The target, an archaeal pyruvate/ketoisovalerate oxidoreductase catalytic domain-containing protein: MIQIRIGGWAGQGVILAGTILAETFSRVLKKNVVMTRSYTAAVRSGITTSDIIVDDDEIYDLIITRPNVMIFMYQKTLDRYIDLAKKSDFVIVDSSLIKNIPEEIKNVYRIDASRIASEISSPRIANMVLLGYYSRVTGHLGLRDLEESIRNTVSKRFVEEDIRAITAGYSFSPQ

The starting design, a 64-residue minibinder: MRRRPPADTEFEGGFVVVPEDEVEDFLAALRRVRREAPPSATFREILRAAVEAYDEEMARLAAQ

Co-folded model of the target and the binder:
Amino acid sequence: MIQIRIGGWAGQGVILAGTILAETFSRVLKKNVVMTRSYTAAVRSGITTSDIIVDDDEIYDLIITRPNVMIFMYQKTLDRYIDLAKKSDFVIVDSSLIKNIPEEIKNVYRIDASRIASEISSPRIANMVLLGYYSRVTGHLGLRDLEESIRNTVSKRFVEEDIRAITAGYSFSPQ
Amino acid sequence: MRRRPPADTEFEGGFVVVPEDEVEDFLAALRRVRREAPPSATFREILRAAVEAYDEEMARLAAQ
């Protein structure tokens, strides 16, 4: 079982990133997958999440309790889920946007995804940069698997920039 | 370049997308469909049937 939470602000493509992961595991890798999502009608919180559960067996638990991977794009979402992040095997953060990471979170993988996305086309594709980095650091799925899902899910006019974004994330070497 | 997924529970690409506020009700449908289905049914077949049963239940409640 793999439990993944993507956390961000509305408009950061949190739900699309979750959909790409779920399709990749389900359609390309032939795993059982359930996705849950939250979106806020309340502008005050601003928090949006995508939760993906992947297993070879049947899935009847739709609630993330011990995430293997957390991907954060928004400081407030990280701040809200610190207790889960402490338990995670991988905590991936957009270091362009997230500046305060408690020392108690030990398995942190930083990438300046919004800056990389801006150099490709716009910060709106930072979500795809983060998926590429997710593939690199976890090995749960491959770059080619993500590419196939993007071609099947994203509007044709955005496919090229999204593929550049996942490639940049996958190729990122922290220094 | 953002694409918004559907707002309601949906079967897509062999998986389901469930809004957080619908999780409990969808789980009830999923468990019921699993009990009624043949043992040989795949989890994807169970998910598809559960979405159909859930959509029928929601349509029935809306007609009341």

The site centred on a target strand, N32 to S38, flanked by a helix carrying A22, E23 and S26 and a loop running from E58 to L62. The binder paired its own strand, including V16 to V18, with the target strand. The loop before it reached the target helix, while two binder helices faced the target loop.

Nothing was measured in a lab: all structures were predicted, and each effect was judged from the model's score for the interface. Mutations below were all in the binder, and each step was made on, and compared with, the current lead.

Step 1, V23F+R34L, gave a large predicted loss. Binder V23 had rested against target L62, and binder R34 had formed a salt bridge with target E58 while leaning on Y60. The variant could not be placed with confidence. Crowding by phenylalanine, loss of the charge pair, or both may have been responsible.

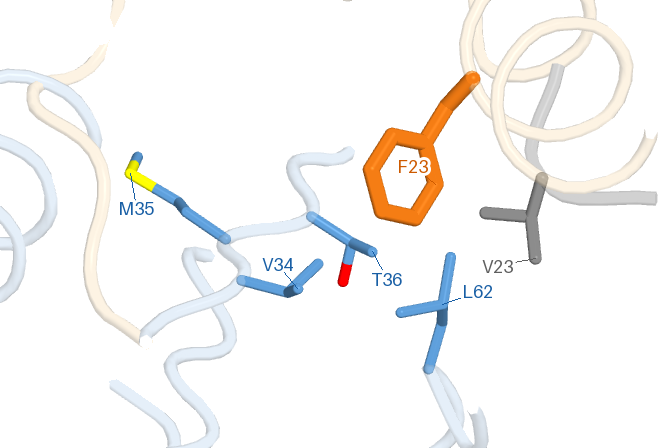
V23F, laid onto the earlier pose near target V34 and L62, with the old side chain gray, the new one orange and target residues blue. Here and below, any dashes link polar atoms that lie close in one sampled model; the text goes by what most predictions agree on, which may be fewer bonds.

In step 2, V17E scored far below the current lead. Valine had lain against target M35 and R37, and with glutamate no reliable binding mode emerged. Despite the nearby arginine, this strand position probably needed a nonpolar side chain to cover the methionine and the arginine's hydrocarbon stem.

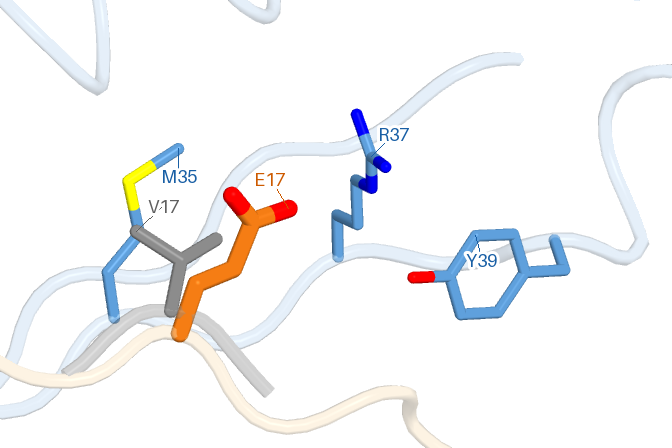
V17E beside target M35, R37 and Y39.

F43W, in step 3, came out behind in the prediction. From the binder's second helix, phenylalanine had touched target N32, V34, E58, I59 and Y60. Tryptophan kept all but Y60, and binder R34 added packing against target E58. The larger ring seemed a poorer fit between the target's strand and loop.

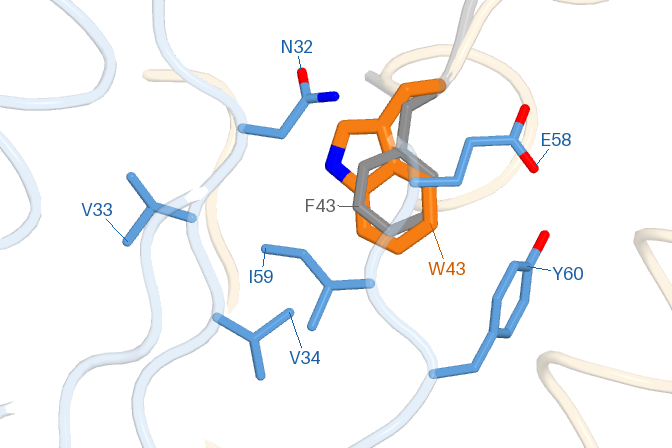
F43W among target N32, V34, E58, I59 and Y60.

With R31E in step 4, the modelled interface deteriorated. The arginine, on the first helix, had lain against target Y60 and hydrogen-bonded to its backbone, whereas glutamate held no lasting contact. Binder G14, L27 and F43 also lost contact with target S26, Y60 and V34 respectively, although binder F26 reached target L62. A negative charge plausibly clashed with a target loop already carrying E58 and D61.

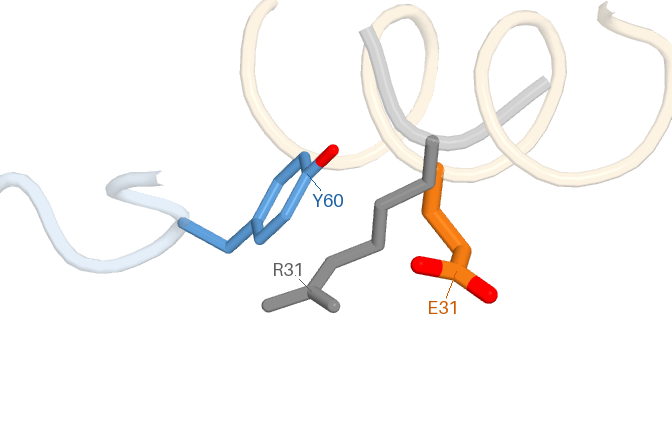
R31E next to target Y60.

Step 5 introduced V16D, which was far inferior by the score. This strand valine had sat against target V34 and shared a backbone hydrogen bond with target M35. The model could no longer settle on a placement, perhaps because burying aspartate against a nonpolar side chain strips away its water without compensation.

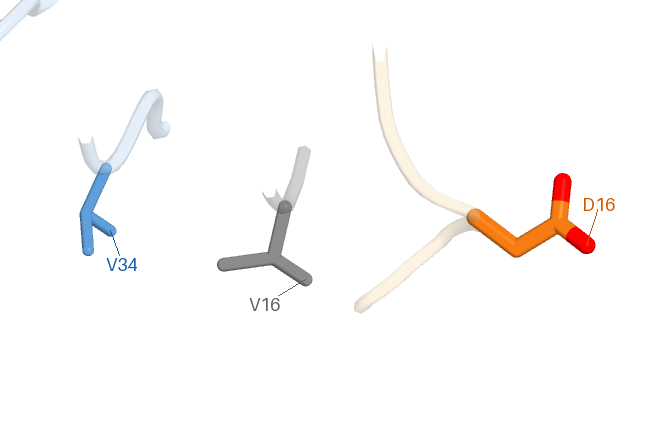
V16D, laid onto the earlier pose, with target V34.

Step 6, R4K+V17I, came out ahead in the prediction and became the current lead. Loop position 4 had no persistent target contact before or after, and isoleucine met target M35 and R37 just as valine had. The unchanged contacts did not explain the gain or show which mutation supplied it.

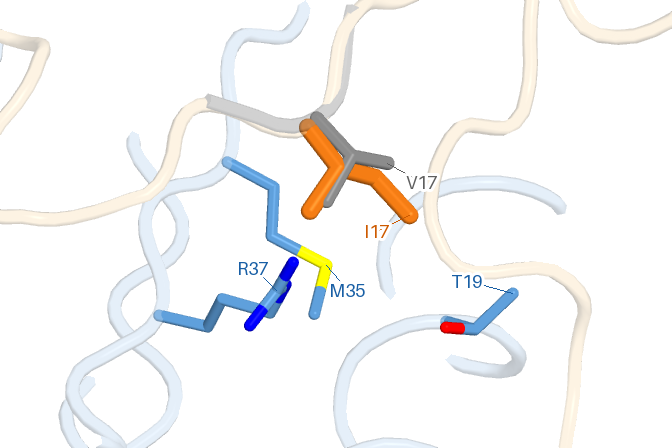
V17I with target T19, M35 and R37.

L27Y followed in step 7 and scored far below the current lead. On the first helix, both leucine and tyrosine contacted target Y60 and L62, so the contacts alone gave no reason. A longer, rigid ring with a polar tip may have fitted badly in a space suited to leucine.

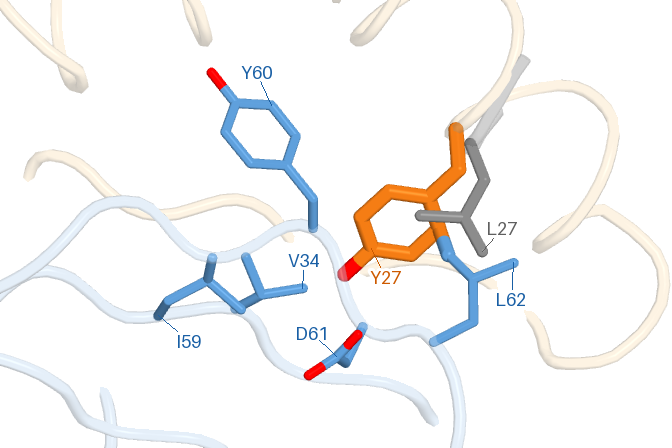
L27Y facing target Y60, D61 and L62.

In step 8, P5R+E56A produced a predicted gain, and both mutations were carried forward. Proline in the binder's opening loop had touched target I15, but arginine found no regular partner. Position 56, on the second helix, had none in either form. The contacts left the gain unexplained, though they suggested that touching target I15 was dispensable.

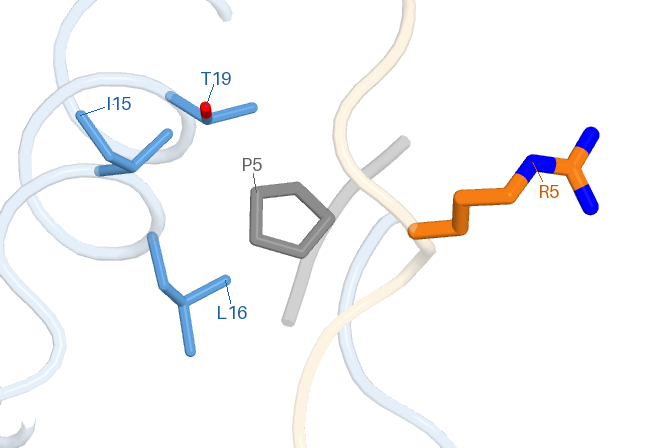
P5R near target I15, L16 and T19.

R31W, in step 9, scored about level with the current lead and was not kept. Arginine's hydrogen bond to the backbone of target Y60 gave way to tryptophan resting on that residue. Binder F26 also gained contact with target L62, and binder R34 with target E58. The added packing may have offset the missing bond.

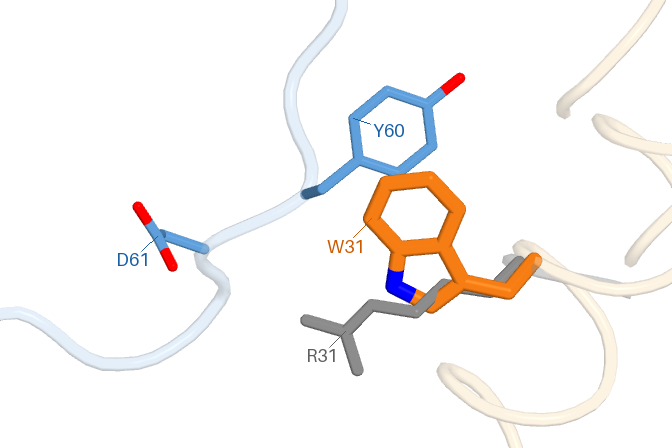
R31W alongside target Y60 and D61.

Step 10 combined V18P+R31K, and the modelled interface deteriorated sharply. Binder V18 had made backbone hydrogen bonds with target M35 and R37 and touched L62, while binder R31 had bonded to target Y60. No dependable complex was predicted afterwards. Proline lacks the amide hydrogen used in strand pairing, making it the likelier cause, although it was not tested alone.

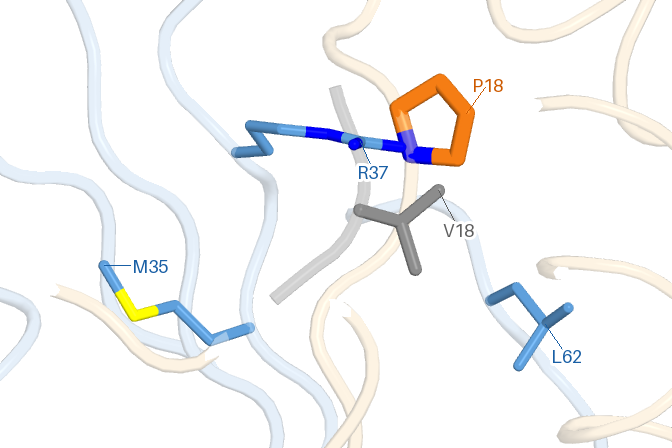
V18P with target M35, R37 and L62.

G14A+V23N came out far behind in the prediction at step 11. The backbone of binder G14 had hydrogen-bonded to target S26, and binder V23 had covered target L62. The variant's position on the target was uncertain. Alanine might have restricted a turn that needed glycine, or asparagine might have been too polar beside the leucine.

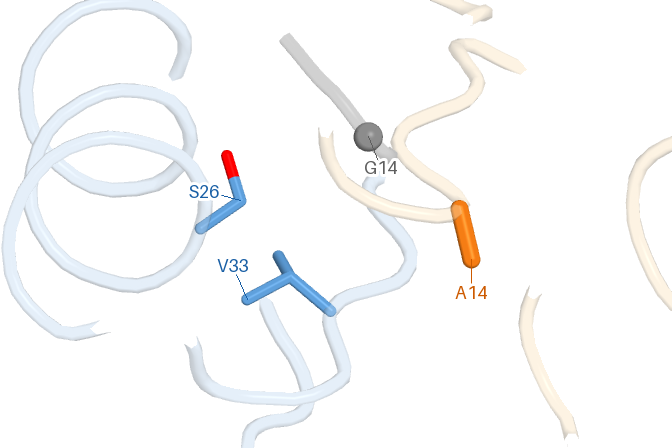
G14A near target S26 and V33.

Step 12, M1W+R34D, brought a large predicted loss. Binder M1 had only grazed target S155 and F158, and tryptophan made no sustained contact. Aspartate at 34 still touched target Y60 and hydrogen-bonded to it, but the salt bridge to target E58 disappeared, as did the bond from binder R31 to target Y60. Charge reversal beside E58 was the more plausible cause, though the pair was not separated.

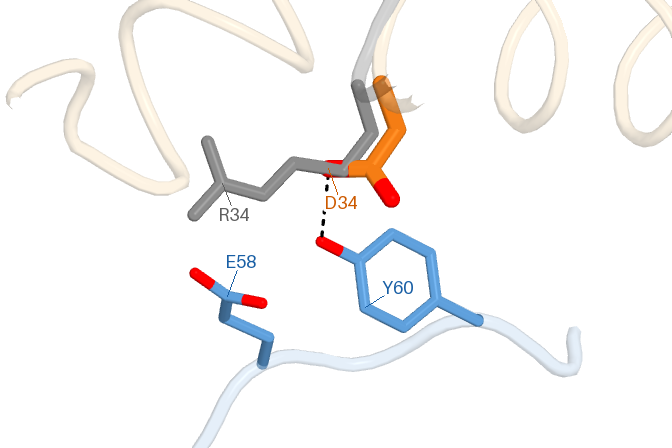
R34D opposite target E58 and Y60.

In step 13, K4Y+V18W was far inferior by the score. Binder K4 had lacked a steady partner, whereas V18 had paired with the target strand and pointed at target L62. The model found no convincing arrangement for the variant. Tryptophan may have been too bulky to let the strands meet, though an effect of the tyrosine could not be excluded.

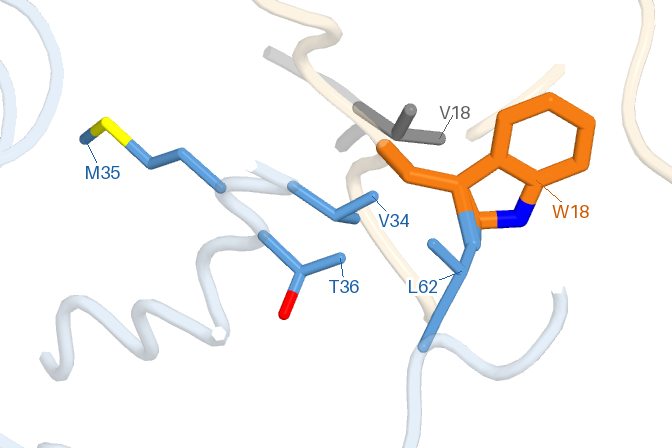
V18W among target V34, M35, T36 and L62.

With G13I in step 14, the modelled interface deteriorated greatly. The backbone hydrogen bond to target S26 survived, and isoleucine added contacts with target E23 and R27, so no missing contact accounted for the result. Glycine can adopt backbone angles that a branched residue cannot, and the binder loop may have relied on that freedom.

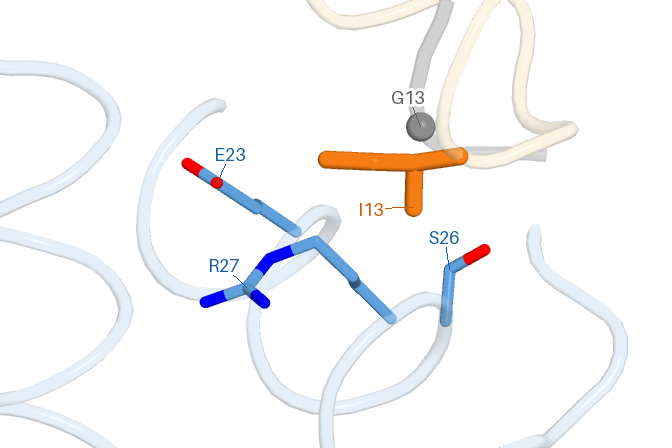
G13I beside target E23, S26 and R27.

Step 15, E12R, scored above the current lead and replaced it. Glutamate at this loop position had made no consistent contact, whereas arginine formed a salt bridge with target E23. Exchanging a like charge for a long, oppositely charged side chain probably helped anchor the loop to the target helix.

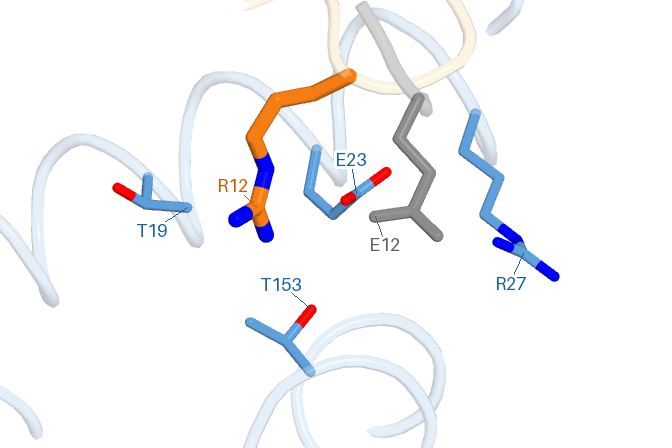
E12R with target T19, E23, R27 and T153.

D8E+V18D gave a large predicted loss in step 16. Binder D8, in the loop, had only brushed target R37, while V18 had bonded to the target strand and contacted target L62. The variant had no trustworthy docking position. A charge against that leucine seemed more likely to matter than the conservative change at 8, but neither was isolated.

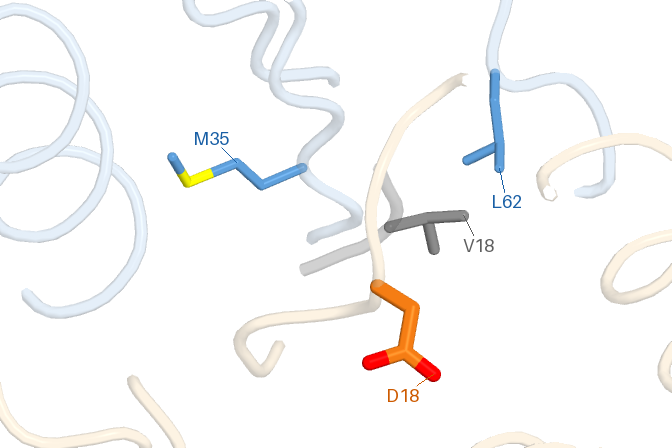
V18D, laid onto the earlier pose, with target M35 and L62.

Step 17, V16A+F43N, came out far behind in the prediction. Alanine retained valine's contacts with target V34 and M35. Asparagine kept target N32 and E58 but lost V34, I59 and Y60. Binder L30 and R31 also let go of target Y60, and binder P19 of target R37, while new contacts from binder G13, F26 and L27 did not compensate. Both mutations removed nonpolar surface, so both could have contributed.

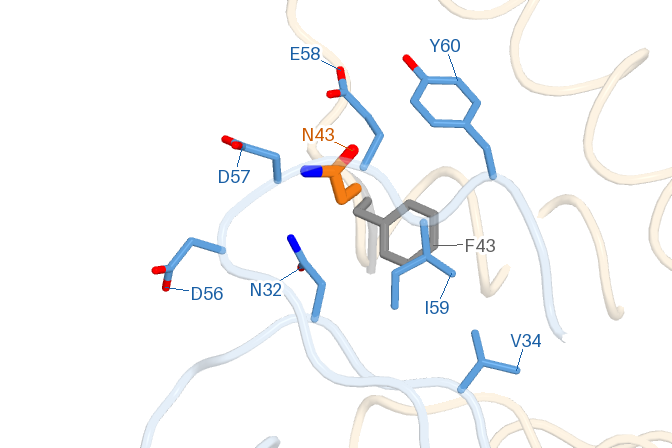
F43N among target N32, V34, E58, I59 and Y60.

In step 18, R44P left the score essentially unchanged and was not carried forward. From the second helix, arginine had hydrogen-bonded to target S26 and to the backbone of target K31, whereas proline only skimmed target N32. Those bonds apparently added little, perhaps because water could satisfy the same groups.

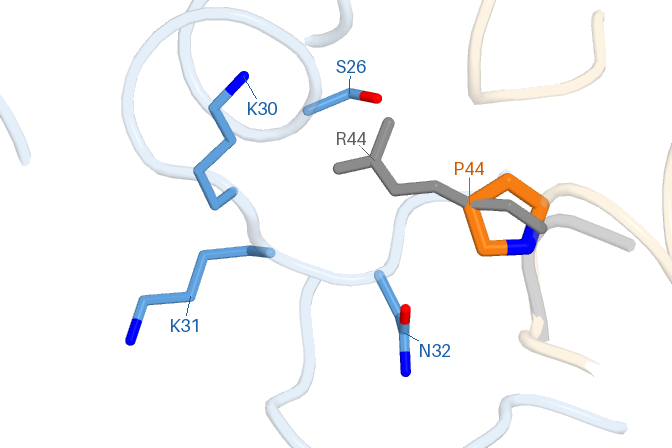
R44P near target S26, K31 and N32.

I17V, in step 19, scored about the same as the current lead, which kept its isoleucine. Both side chains lay against target M35 and R37. Either branched, nonpolar residue appeared adequate in this background, a further reason not to credit step 6 to isoleucine alone.

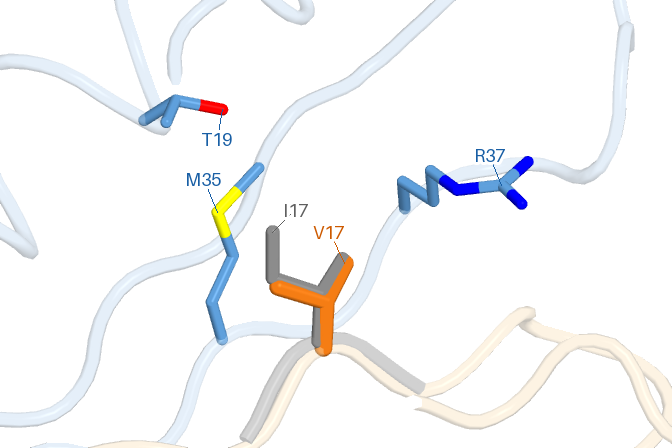
I17V with target T19, M35 and R37.

The best design overall came from step 15. It carried R4K+P5R+E12R+V17I+E56A, scored far above the start and had a confidently predicted interface.

Its sequence: MRRKRPADTEFRGGFVIVPEDEVEDFLAALRRVRREAPPSATFREILRAAVEAYDAEMARLAAQ

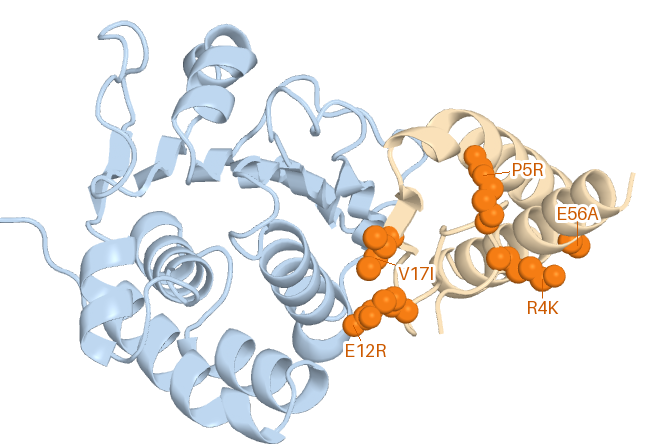
The final complex, with the target pale blue, the binder pale orange and side chains that differ from the start as orange spheres.

The predictions favored a binder strand paired with the backbone of target M35 and R37 and carrying compact, nonpolar side chains: valine at 16 and 18, and valine or isoleucine at 17. Around it, binder V23 and L27 covered target L62, binder L30 met target Y60, and phenylalanine at 43 bridged the target's strand and loop. Binder F15 on the target helix and E20 at target S38 also belonged to the interface, though neither was varied. At the edges, the preferred design had arginines at 12 and 34 facing target E23 and E58, and glycines at 13 and 14. Position 31 accepted arginine or tryptophan, and 44 arginine or proline.

The predictions disfavored acidic residues in the binder strand or facing the target's acidic loop, larger rings at 27 and 43, and isoleucine at 13. On the less direct evidence of paired mutations, they also argued against proline or tryptophan at 18, alanine at 14, a bulky or polar residue at 23, and a small polar one at 43.